# Mutating an antibody Fv against an Mrr-like N-terminal domain

The target was the restriction system protein Mrr-like N-terminal domain-containing protein from Bacillota.

Target sequence (residues unprefixed): MGHKNYYFPEKNVLKEATIEAIKELGGTATTQQINTKVAELLKLSEEILTLEDESGIGTMYEYRMRWIRTELKGKILNPKRGIWVLPEDKE

Starting Fv (heavy chain H:, light chain L:, each numbered sequentially): VH: EVKLVESGGGLVQPGGSLRLSCATSGFTDEIKRMAWVRQPPGKALEWLAFIRQFALVVTTDYSASVKGRFTISRDNSQSILYLQMNTLRAEDSATYYCARNIAGATRSQYWGQGTLVTVSA VL: QVLMTQTPLSLPVSLGDQASISCRSSQSLLHNQGNNLLEWYLQKPGQSPKLLIYKATNRASGVPDRFSGSGSGTDFTLKISRVEAEDLGVYYCFQHYKAPYTFGGGTKLEIK

Predicted complex (target, then binder):
């Protein structure tokens, strides 16, 4: 039986949404474009998007998404600071 | 060989319901990144709905013209995408296509051949 | 909602002619990284649509090089350098920049 994470999406959800976001953005995207598109795709609420991280300086969403991109290195490419690219699809 | 085949179209009265099926084959993964697009006779294509999956989470999007009346869903065990159409109107008369990978920067896009729905008294 | 306007509605040609089809969007389809989220489709008579061009300028797999897409932002053009019989049908532009996603009204390419 599935259980909804009422406050924050699971890592695997965020990873797959990140890949889809870059794809729908044309295969190349900035960090900001990815974070915005993922929020749109997952229909994340303003409540979730504004939850502060432990430091109180940034948001939990921004913190988690940095980690997600790090874990996706190898599946997504980072040729320049702040720029993320999907490898070309195989036919 | 990747293949999409729509079925379930036919004649239905206004206010009625109909469920379209899109049988998918030749994919190795779950049903995702799939859409319904319709085309009334002699008119332009209209995107209707999109289904996405992210691990265990499934999200859907609809055009304003069908939101609240139509539901996109899937059965991964049977490899079938569905469109449940309720409260049908004459303007819903069209050929209905299922498609995979529209709205993405990809060269691997697939369409079915379409199924005709006619809403008429 | 992003409105997509195609011109002309009908484009009669002779085989071997160059053809040019215009698509205008009510708002920019350009992302900051230079990706225009604009696609071109061909629907031949009695067939389902087929993707021709993605990201405004990239040919899809198997699409001949006589097809080329150009433009950016709100103004886009599809050109066919030498029309062949297999190119006849209805051409649609499609935006996926912002949901709800929208097609243009279509341009019918037909023999004079």
């Amino acid at each position: 039986m599935g259980h909804k994470n009422y406050y924050f999406p699971e890592k695997n959800v965020l990873k797959e949404a990140t890949i889809e976001a870059i794809k729908e953005l044309g295969g190349t995207a900035t960090t900001q474009q990815i974070n915005t598109k993922v929020a749109e795709l997952l229909k994340l609420s303003e409540e979730i998007l504004t939850l502060e991280d432990e430091s109180g300086i940034g948001t939990m969403y921004e913190y988690r998404m940095r980690w997600i991109r790090t874990e996706l290195k190898g599946k997504i490419l980072n040729p320049k600071r702040g720029i993320w690219v999907l490898p070309e699809d195989k036919e | 060989e990747v293949k999409l085949v729509e079925s379930g179209g036919g004649l239905v009265q206004p206010g009625g319901s109909l469920r379209l099926s899109c049988a998918t084959s030749g994919f190795t993964d779950e049903i995702k990144r799939m859409a319904w697009v319709r085309q009334p006779p002699g008119k332009a294509l209209e995107w209707l709905a999109f289904i996405r999956q992210f691990a265990l989470v499934v999200t859907t999007d609809y055009s304003a013209s069908v939101k609240g009346r139509f539901t996109i869903s899937r059965d991964n065990s049977q490899s079938i995408l569905y469109l449940q159409m309720n409260t049908l109107r004459a303007e819903d008369s069209a050929t209905y296509y299922c498609a995979r990978n529209i709205a993405g920067a990809t060269r691997s896009q697939y369409w079915g051949q379409g199924t005709l729905v006619t809403v008429s008294a | 909602q992003v409105l997509m306007t195609q011109t002309p509605l009908s484009l009669p040609v002779s085989l071997g002619d160059q053809a040019s089809i215009s698509c205008r969007s009510s708002q920019s389809l350009l992302h900051n990284q230079g990706n225009n989220l604009l696609e071109w489709y061909l629907q031949k008579p009695g067939q389902s649509p087929k993707l021709l061009i993605y990201k405004a300028t990239n040919r899809a797999s198997g699409v001949p090089d006589r097809f080329s897409g150009s433009g950016s932002g709100t103004d886009f053009t599809l050109k066919i350098s030498r029309v062949e019989a297999e190119d006849l049908g209805v051409y649609y532009c499609f935006q996926h920049y912002k949901a709800p996603y929208t097609f243009g009204g279509g341009t019918k390419l037909e023999i004079k």

All structures and outcomes here were predicted by a model, and none was tested experimentally.

## 1. H:p.Phe54Asn, H:p.Val57Leu, H:p.Ser108Trp

For this candidate, predicted binding strength shrank sharply, and no reliable pose emerged. In the starting design, H:Phe54 in CDR-H2 lay against target Val13, Glu16, Ala17, Glu20, Leu41 and Leu42. H:Val57 touched Val13, while H:Ser108 had no stable contact. A small, polar asparagine would cover that largely hydrophobic patch poorly, though the three mutations could not be separated.

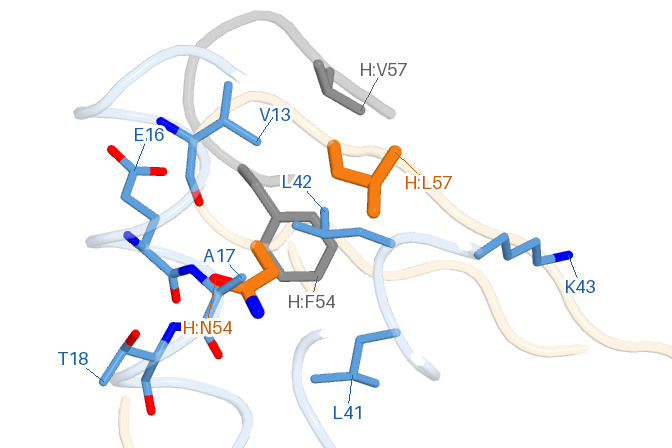
H:p.Phe54Asn and H:p.Val57Leu on the earlier pose near Val13 and Leu42, with old side chains gray, new ones orange and target residues blue. Throughout, dashed lines are the polar contacts of just the one model drawn; the description keeps to bonds found in a majority of the models.

## 2. H:p.Arg107Val

The predicted affinity class for H:p.Arg107Val was compromised. This CDR-H3 arginine had rested against target Glu91, and with valine the complex could not be placed confidently. A long, positive side chain probably suited the target's acidic tail.

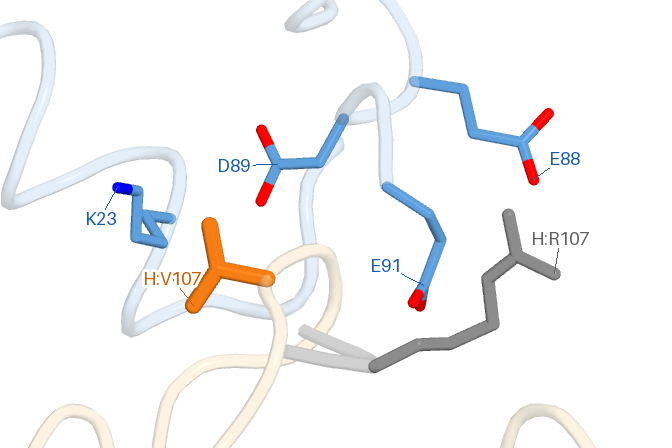
H:p.Arg107Val on the earlier pose near Asp89 and Glu91.

## 3. L:p.Asn35Ser, L:p.Leu37Phe, L:p.Lys55Arg

In silico, these mutations lowered affinity greatly, leaving no trustworthy pose. L:Asn35 and L:Lys55 had hydrogen-bonded to the target backbone at Leu25 and Gly26, respectively, and L:Leu37 had packed against Leu25. Backbone bonds need precise geometry, which the altered side-chain sizes may have spoiled.

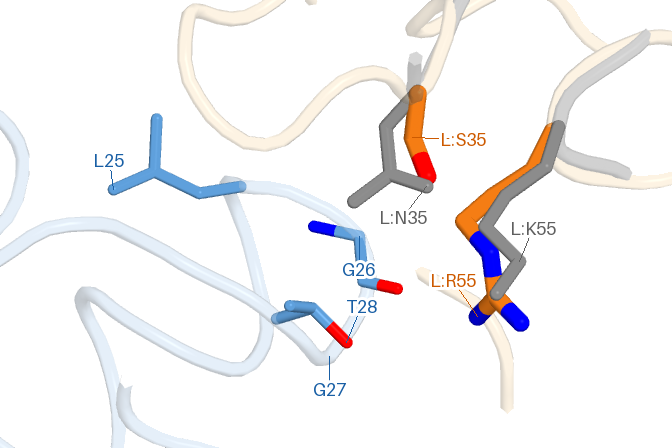
L:p.Lys55Arg and L:p.Asn35Ser on the earlier pose near Leu25 and Gly26.

## 4. H:p.Arg107Gln

The H:p.Arg107Gln candidate was predicted to engage the target far less strongly than the best design so far, still the starting one. No dependable pose replaced the Glu91 contact. Glutamine is polar but, like valine, uncharged, which suggested that charge mattered here.

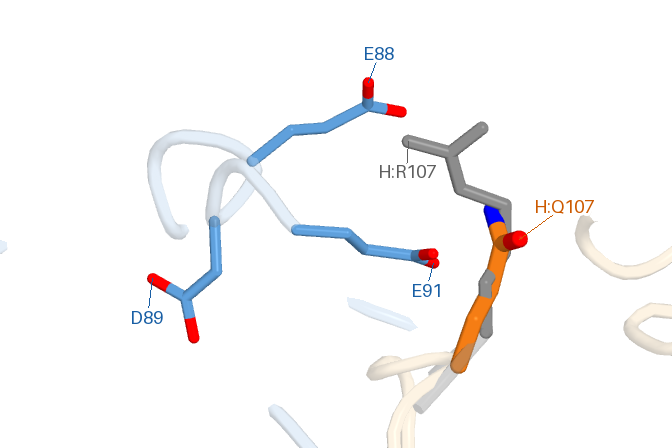
H:p.Arg107Gln beside Glu88, Asp89 and Glu91.

## 5. H:p.Val57Ala, H:p.Thr106Ser, L:p.Gln33Glu

From what the model said, this trio likely diminished binding severely. H:Val57 had touched target Val13, H:Thr106 had hydrogen-bonded to Asp89, and L:Gln33 had lain against Thr28 and Ala29. Two side chains shrank and one became negative, but without a credible pose the cause stayed unclear.

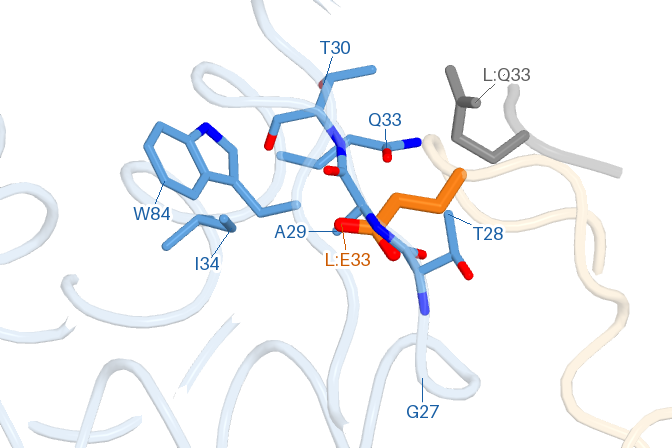
L:p.Gln33Glu on the earlier pose near Thr28 and Ala29.

## 6. H:p.Ala103Val, H:p.Ala105Val, L:p.His31Leu

For this candidate, computed binding strength grew substantially, making it the best design so far. In CDR-H3, H:Val103 packed against target Glu24, which alanine had only grazed, although H:Val105 lost a backbone hydrogen bond to Lys23. L:Leu31 kept histidine's packing on Leu25 and Gln33, now bonding to the latter through its backbone. L:Asn32 and L:His96 gained hydrogen bonds to the backbone of Thr28 and Glu24, respectively. Hydrophobic side chains may have seated the binder better around this helix end, but no mutation could be credited alone.

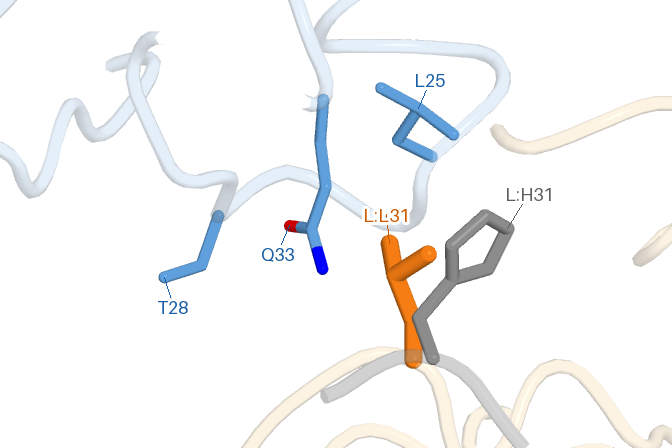
L:p.His31Leu beside Leu25, Thr28 and Gln33.

## 7. H:p.Val57Trp

The predicted affinity class for H:p.Val57Trp was improved, and the mutation was carried forward. Valine had reached only target Val13. Tryptophan also covered Pro9, Leu42 and Leu44 and hydrogen-bonded to the Leu42 backbone. Its broad ring probably buried more of the hydrophobic patch next to H:Phe54, outweighing some packing lost by H:Arg52.

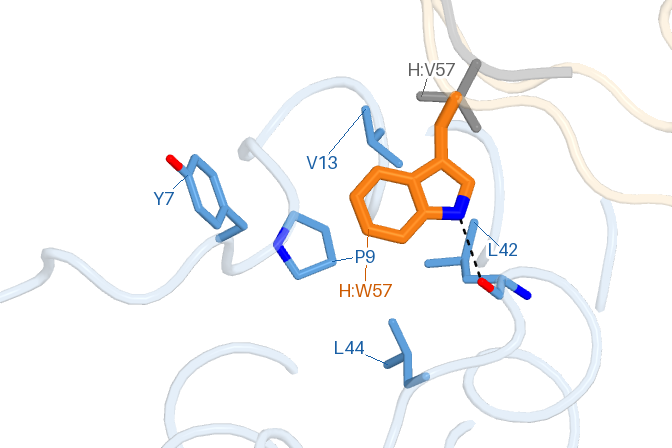
H:p.Val57Trp beside Pro9, Val13, Leu42 and Leu44.

## 8. L:p.Gln33Glu

In silico, L:p.Gln33Glu left affinity about the same and was not kept. Glutamine had packed against target Thr28 and Ala29 and hydrogen-bonded to Gln33 and the Thr28 backbone. Glutamate held no lasting contact, but an H:Arg52 salt bridge to Glu20 appeared and perhaps compensated. This mutation alone was therefore an unlikely explanation for candidate 5, though the background differed.

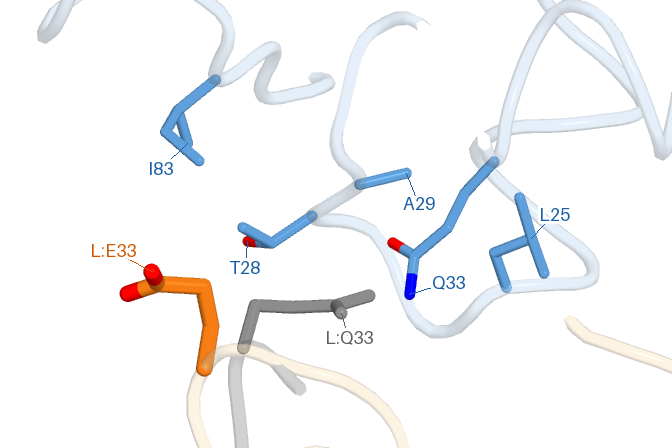
L:p.Gln33Glu beside Thr28, Ala29 and target Gln33.

## 9. H:p.Arg33Glu, H:p.Phe54Lys, L:p.Gln33Ser

This candidate was predicted to engage the target much more weakly than the best design so far, with no convincing pose. H:Arg33 in CDR-H1 had formed a salt bridge with target Glu20, which glutamate would repel. Lysine at H:54 would bring charge into the hydrophobic patch. Either seemed a likelier cause than replacing L:Gln33, whose contacts had appeared dispensable.

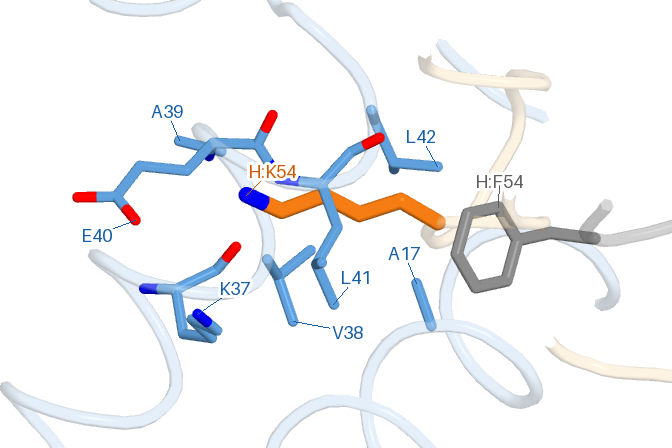
H:p.Phe54Lys on the earlier pose near Ala17, Leu41 and Leu42.

## 10. H:p.Ala55Asn

From what the model said, H:p.Ala55Asn likely had no effect on binding, and alanine stayed. Both residues hydrogen-bonded to target Glu16 through their backbone, an interaction that needs no particular side chain.

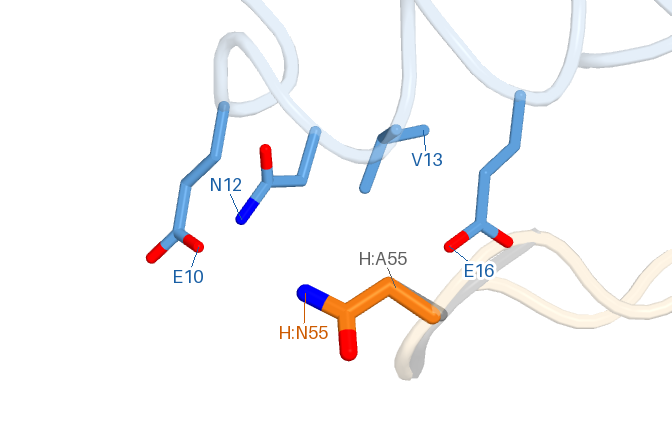
H:p.Ala55Asn beside Asn12, Val13 and Glu16.

## 11. H:p.Arg33Leu, H:p.Gly104Ile, L:p.Leu37Ile

For this candidate, predicted binding strength persisted, and the best design so far stood. H:Leu33 gave up the Glu20 salt bridge but also removed a positive charge near target Lys23. H:Ile104 packed against Lys23, which glycine had scarcely reached, while L:Ile37 only brushed Leu25. Gains and losses may have cancelled.

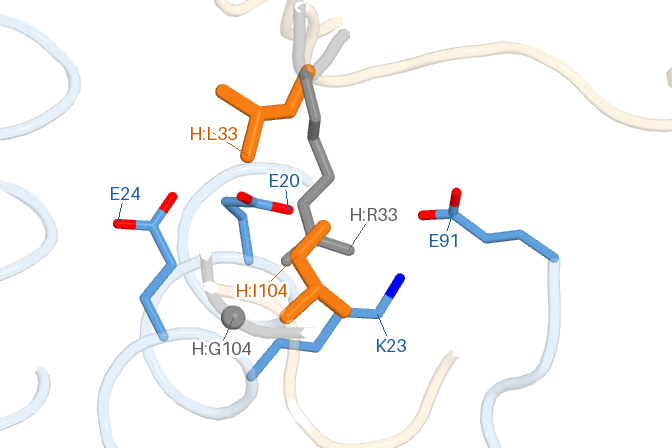
H:p.Arg33Leu and H:p.Gly104Ile beside Glu20, Lys23 and Glu24.

## 12. H:p.Phe54Leu, H:p.Thr106Tyr, L:p.Lys55Thr

The predicted affinity class for this trio was heavily compromised. H:Leu54 no longer reached target Val13, Leu41 or Leu42, neighbouring H:Trp57 lost Leu44, and L:Thr55 lacked lysine's bond to the Gly26 backbone. H:Tyr106 made new contacts, including Gly27, Leu86 and Asp89, but these apparently could not offset the losses.

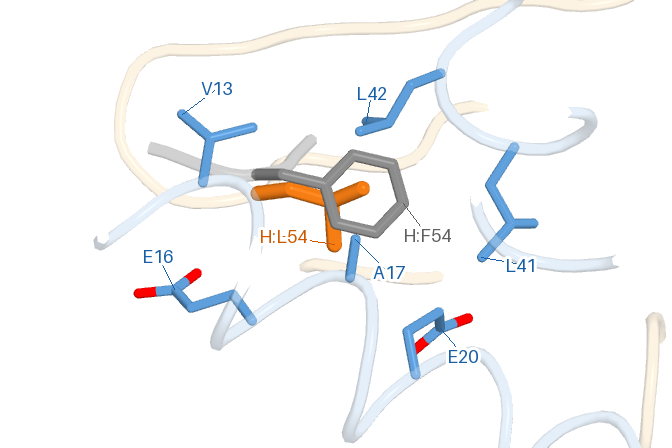
H:p.Phe54Leu beside Val13, Ala17, Leu41 and Leu42.

## 13. H:p.Arg33Lys

In silico, H:p.Arg33Lys raised affinity, and this candidate became the best design so far. Arginine had paired with target Glu20 while sitting close to positive Lys23. Lysine bridged both Glu20 and Glu24 without that close approach, probably placing the same charge more favorably.

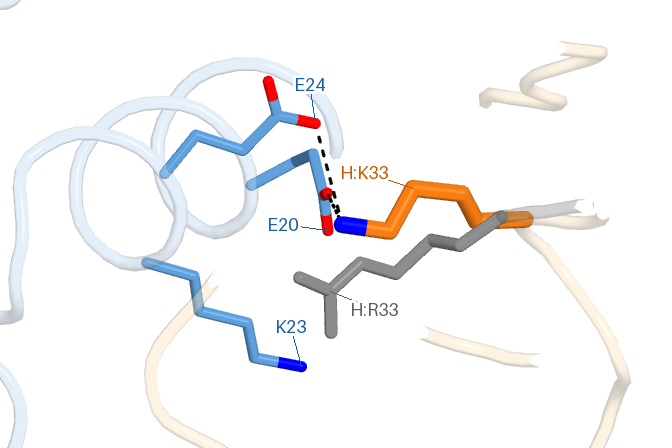
H:p.Arg33Lys beside Glu20, Lys23 and Glu24.

## 14. H:p.Ala55His

The H:p.Ala55His candidate was predicted to engage the target about as strongly as the best design so far, and was not kept. Histidine preserved the backbone bond to Glu16 and added packing against Asn12 and Val13. As with asparagine, the larger side chain brought no evident benefit.

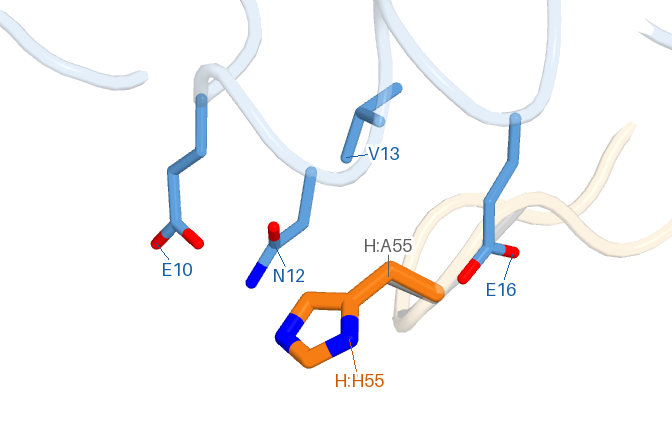
H:p.Ala55His beside Asn12, Val13 and Glu16.

## 15. H:p.Lys33Arg, H:p.Trp57Val, H:p.Arg107Lys

From what the model said, these mutations likely diminished binding. Two reversed earlier gains: H:Arg33 lost target Glu24 and again sat near Lys23, and H:Val57 touched only Val13. H:Lys107 merely skimmed Asp89, where arginine had packed. The reversions could have explained the decline, so lysine's own effect remained uncertain.

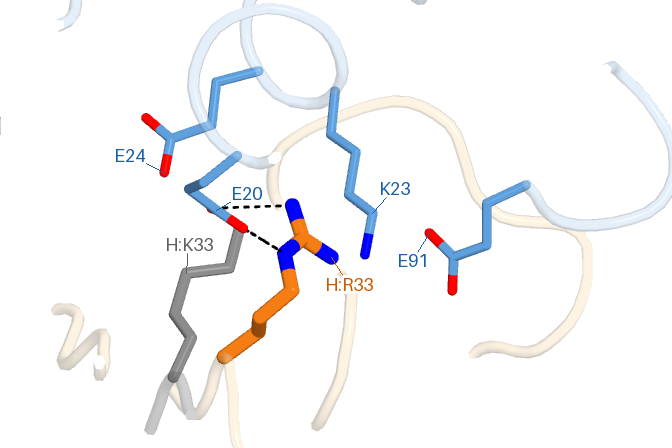
H:p.Lys33Arg beside Glu20, Lys23 and Glu24.

## 16. H:p.Phe54Arg, H:p.Gly104Arg, L:p.Leu37Phe

For this candidate, modelled binding strength shrank steeply, and no pose was reliable. Arginines replaced the ring on the hydrophobic patch and a glycine near positive target Lys23, while phenylalanine may have crowded Leu25. Any of these could have contributed.

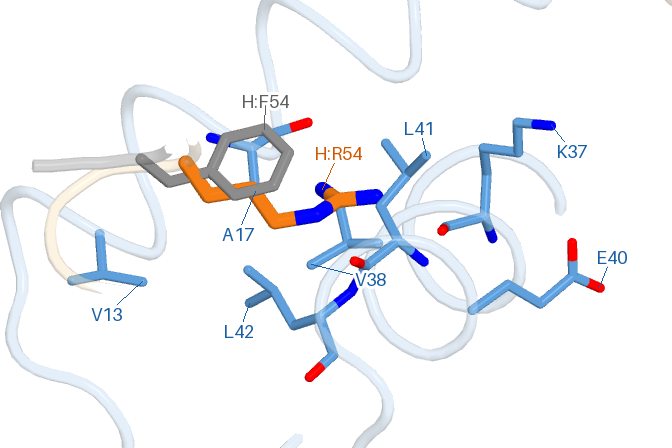
H:p.Phe54Arg on the earlier pose near Val13, Leu41 and Leu42.

## What the predictions favored

The overall best was candidate 13, carrying H:p.Arg33Lys, H:p.Val57Trp, H:p.Ala103Val, H:p.Ala105Val and L:p.His31Leu. It had a confidently modelled interface and was predicted to bind far better than the starting design.

Final sequence: VH: EVKLVESGGGLVQPGGSLRLSCATSGFTDEIKKMAWVRQPPGKALEWLAFIRQFALWVTTDYSASVKGRFTISRDNSQSILYLQMNTLRAEDSATYYCARNIVGVTRSQYWGQGTLVTVSA VL: QVLMTQTPLSLPVSLGDQASISCRSSQSLLLNQGNNLLEWYLQKPGQSPKLLIYKATNRASGVPDRFSGSGSGTDFTLKISRVEAEDLGVYYCFQHYKAPYTFGGGTKLEIK

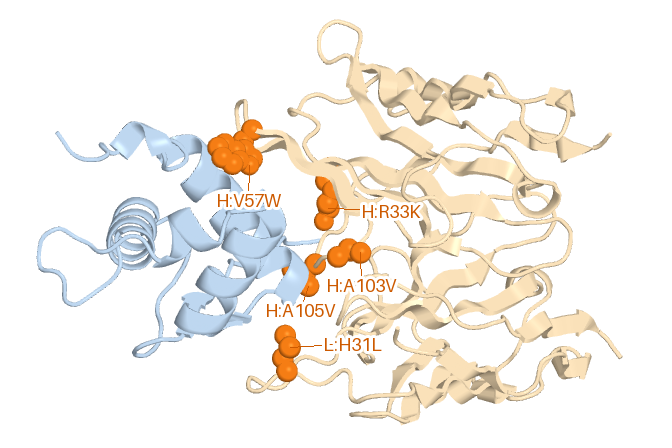
The final complex, with the target pale blue, the binder pale orange and the changed side chains as orange spheres.

The predictions favored large aromatics, H:Phe54 and H:Trp57, over the target patch formed by Pro9, Val13, Ala17, Leu41, Leu42 and Leu44. Every candidate replacing H:Phe54 fared far worse, though each carried other mutations.

Acidic target residues favored well-placed positive charge: lysine at H:33 for Glu20 and Glu24, and arginine at H:107 for the tail around Asp89. H:Lys32 and H:Arg52 added salt bridges to Glu16 and Glu24, while H:Asp61 paired with Lys43.

From target Glu24 to Thr28, the model favored hydrophobic H:Val103, H:Val105 and L:Leu31 as a set, alongside L:Leu37 and the bonds from L:Asn35 and L:Lys55 to the target backbone. H:55 and L:33 tolerated some change without gain.

The predictions argued against uncharged residues at H:107 and a small side chain at H:57. More tentatively, they disfavored charge or reduced bulk at H:54, an acid at H:33, phenylalanine at L:37 and replacing L:Lys55.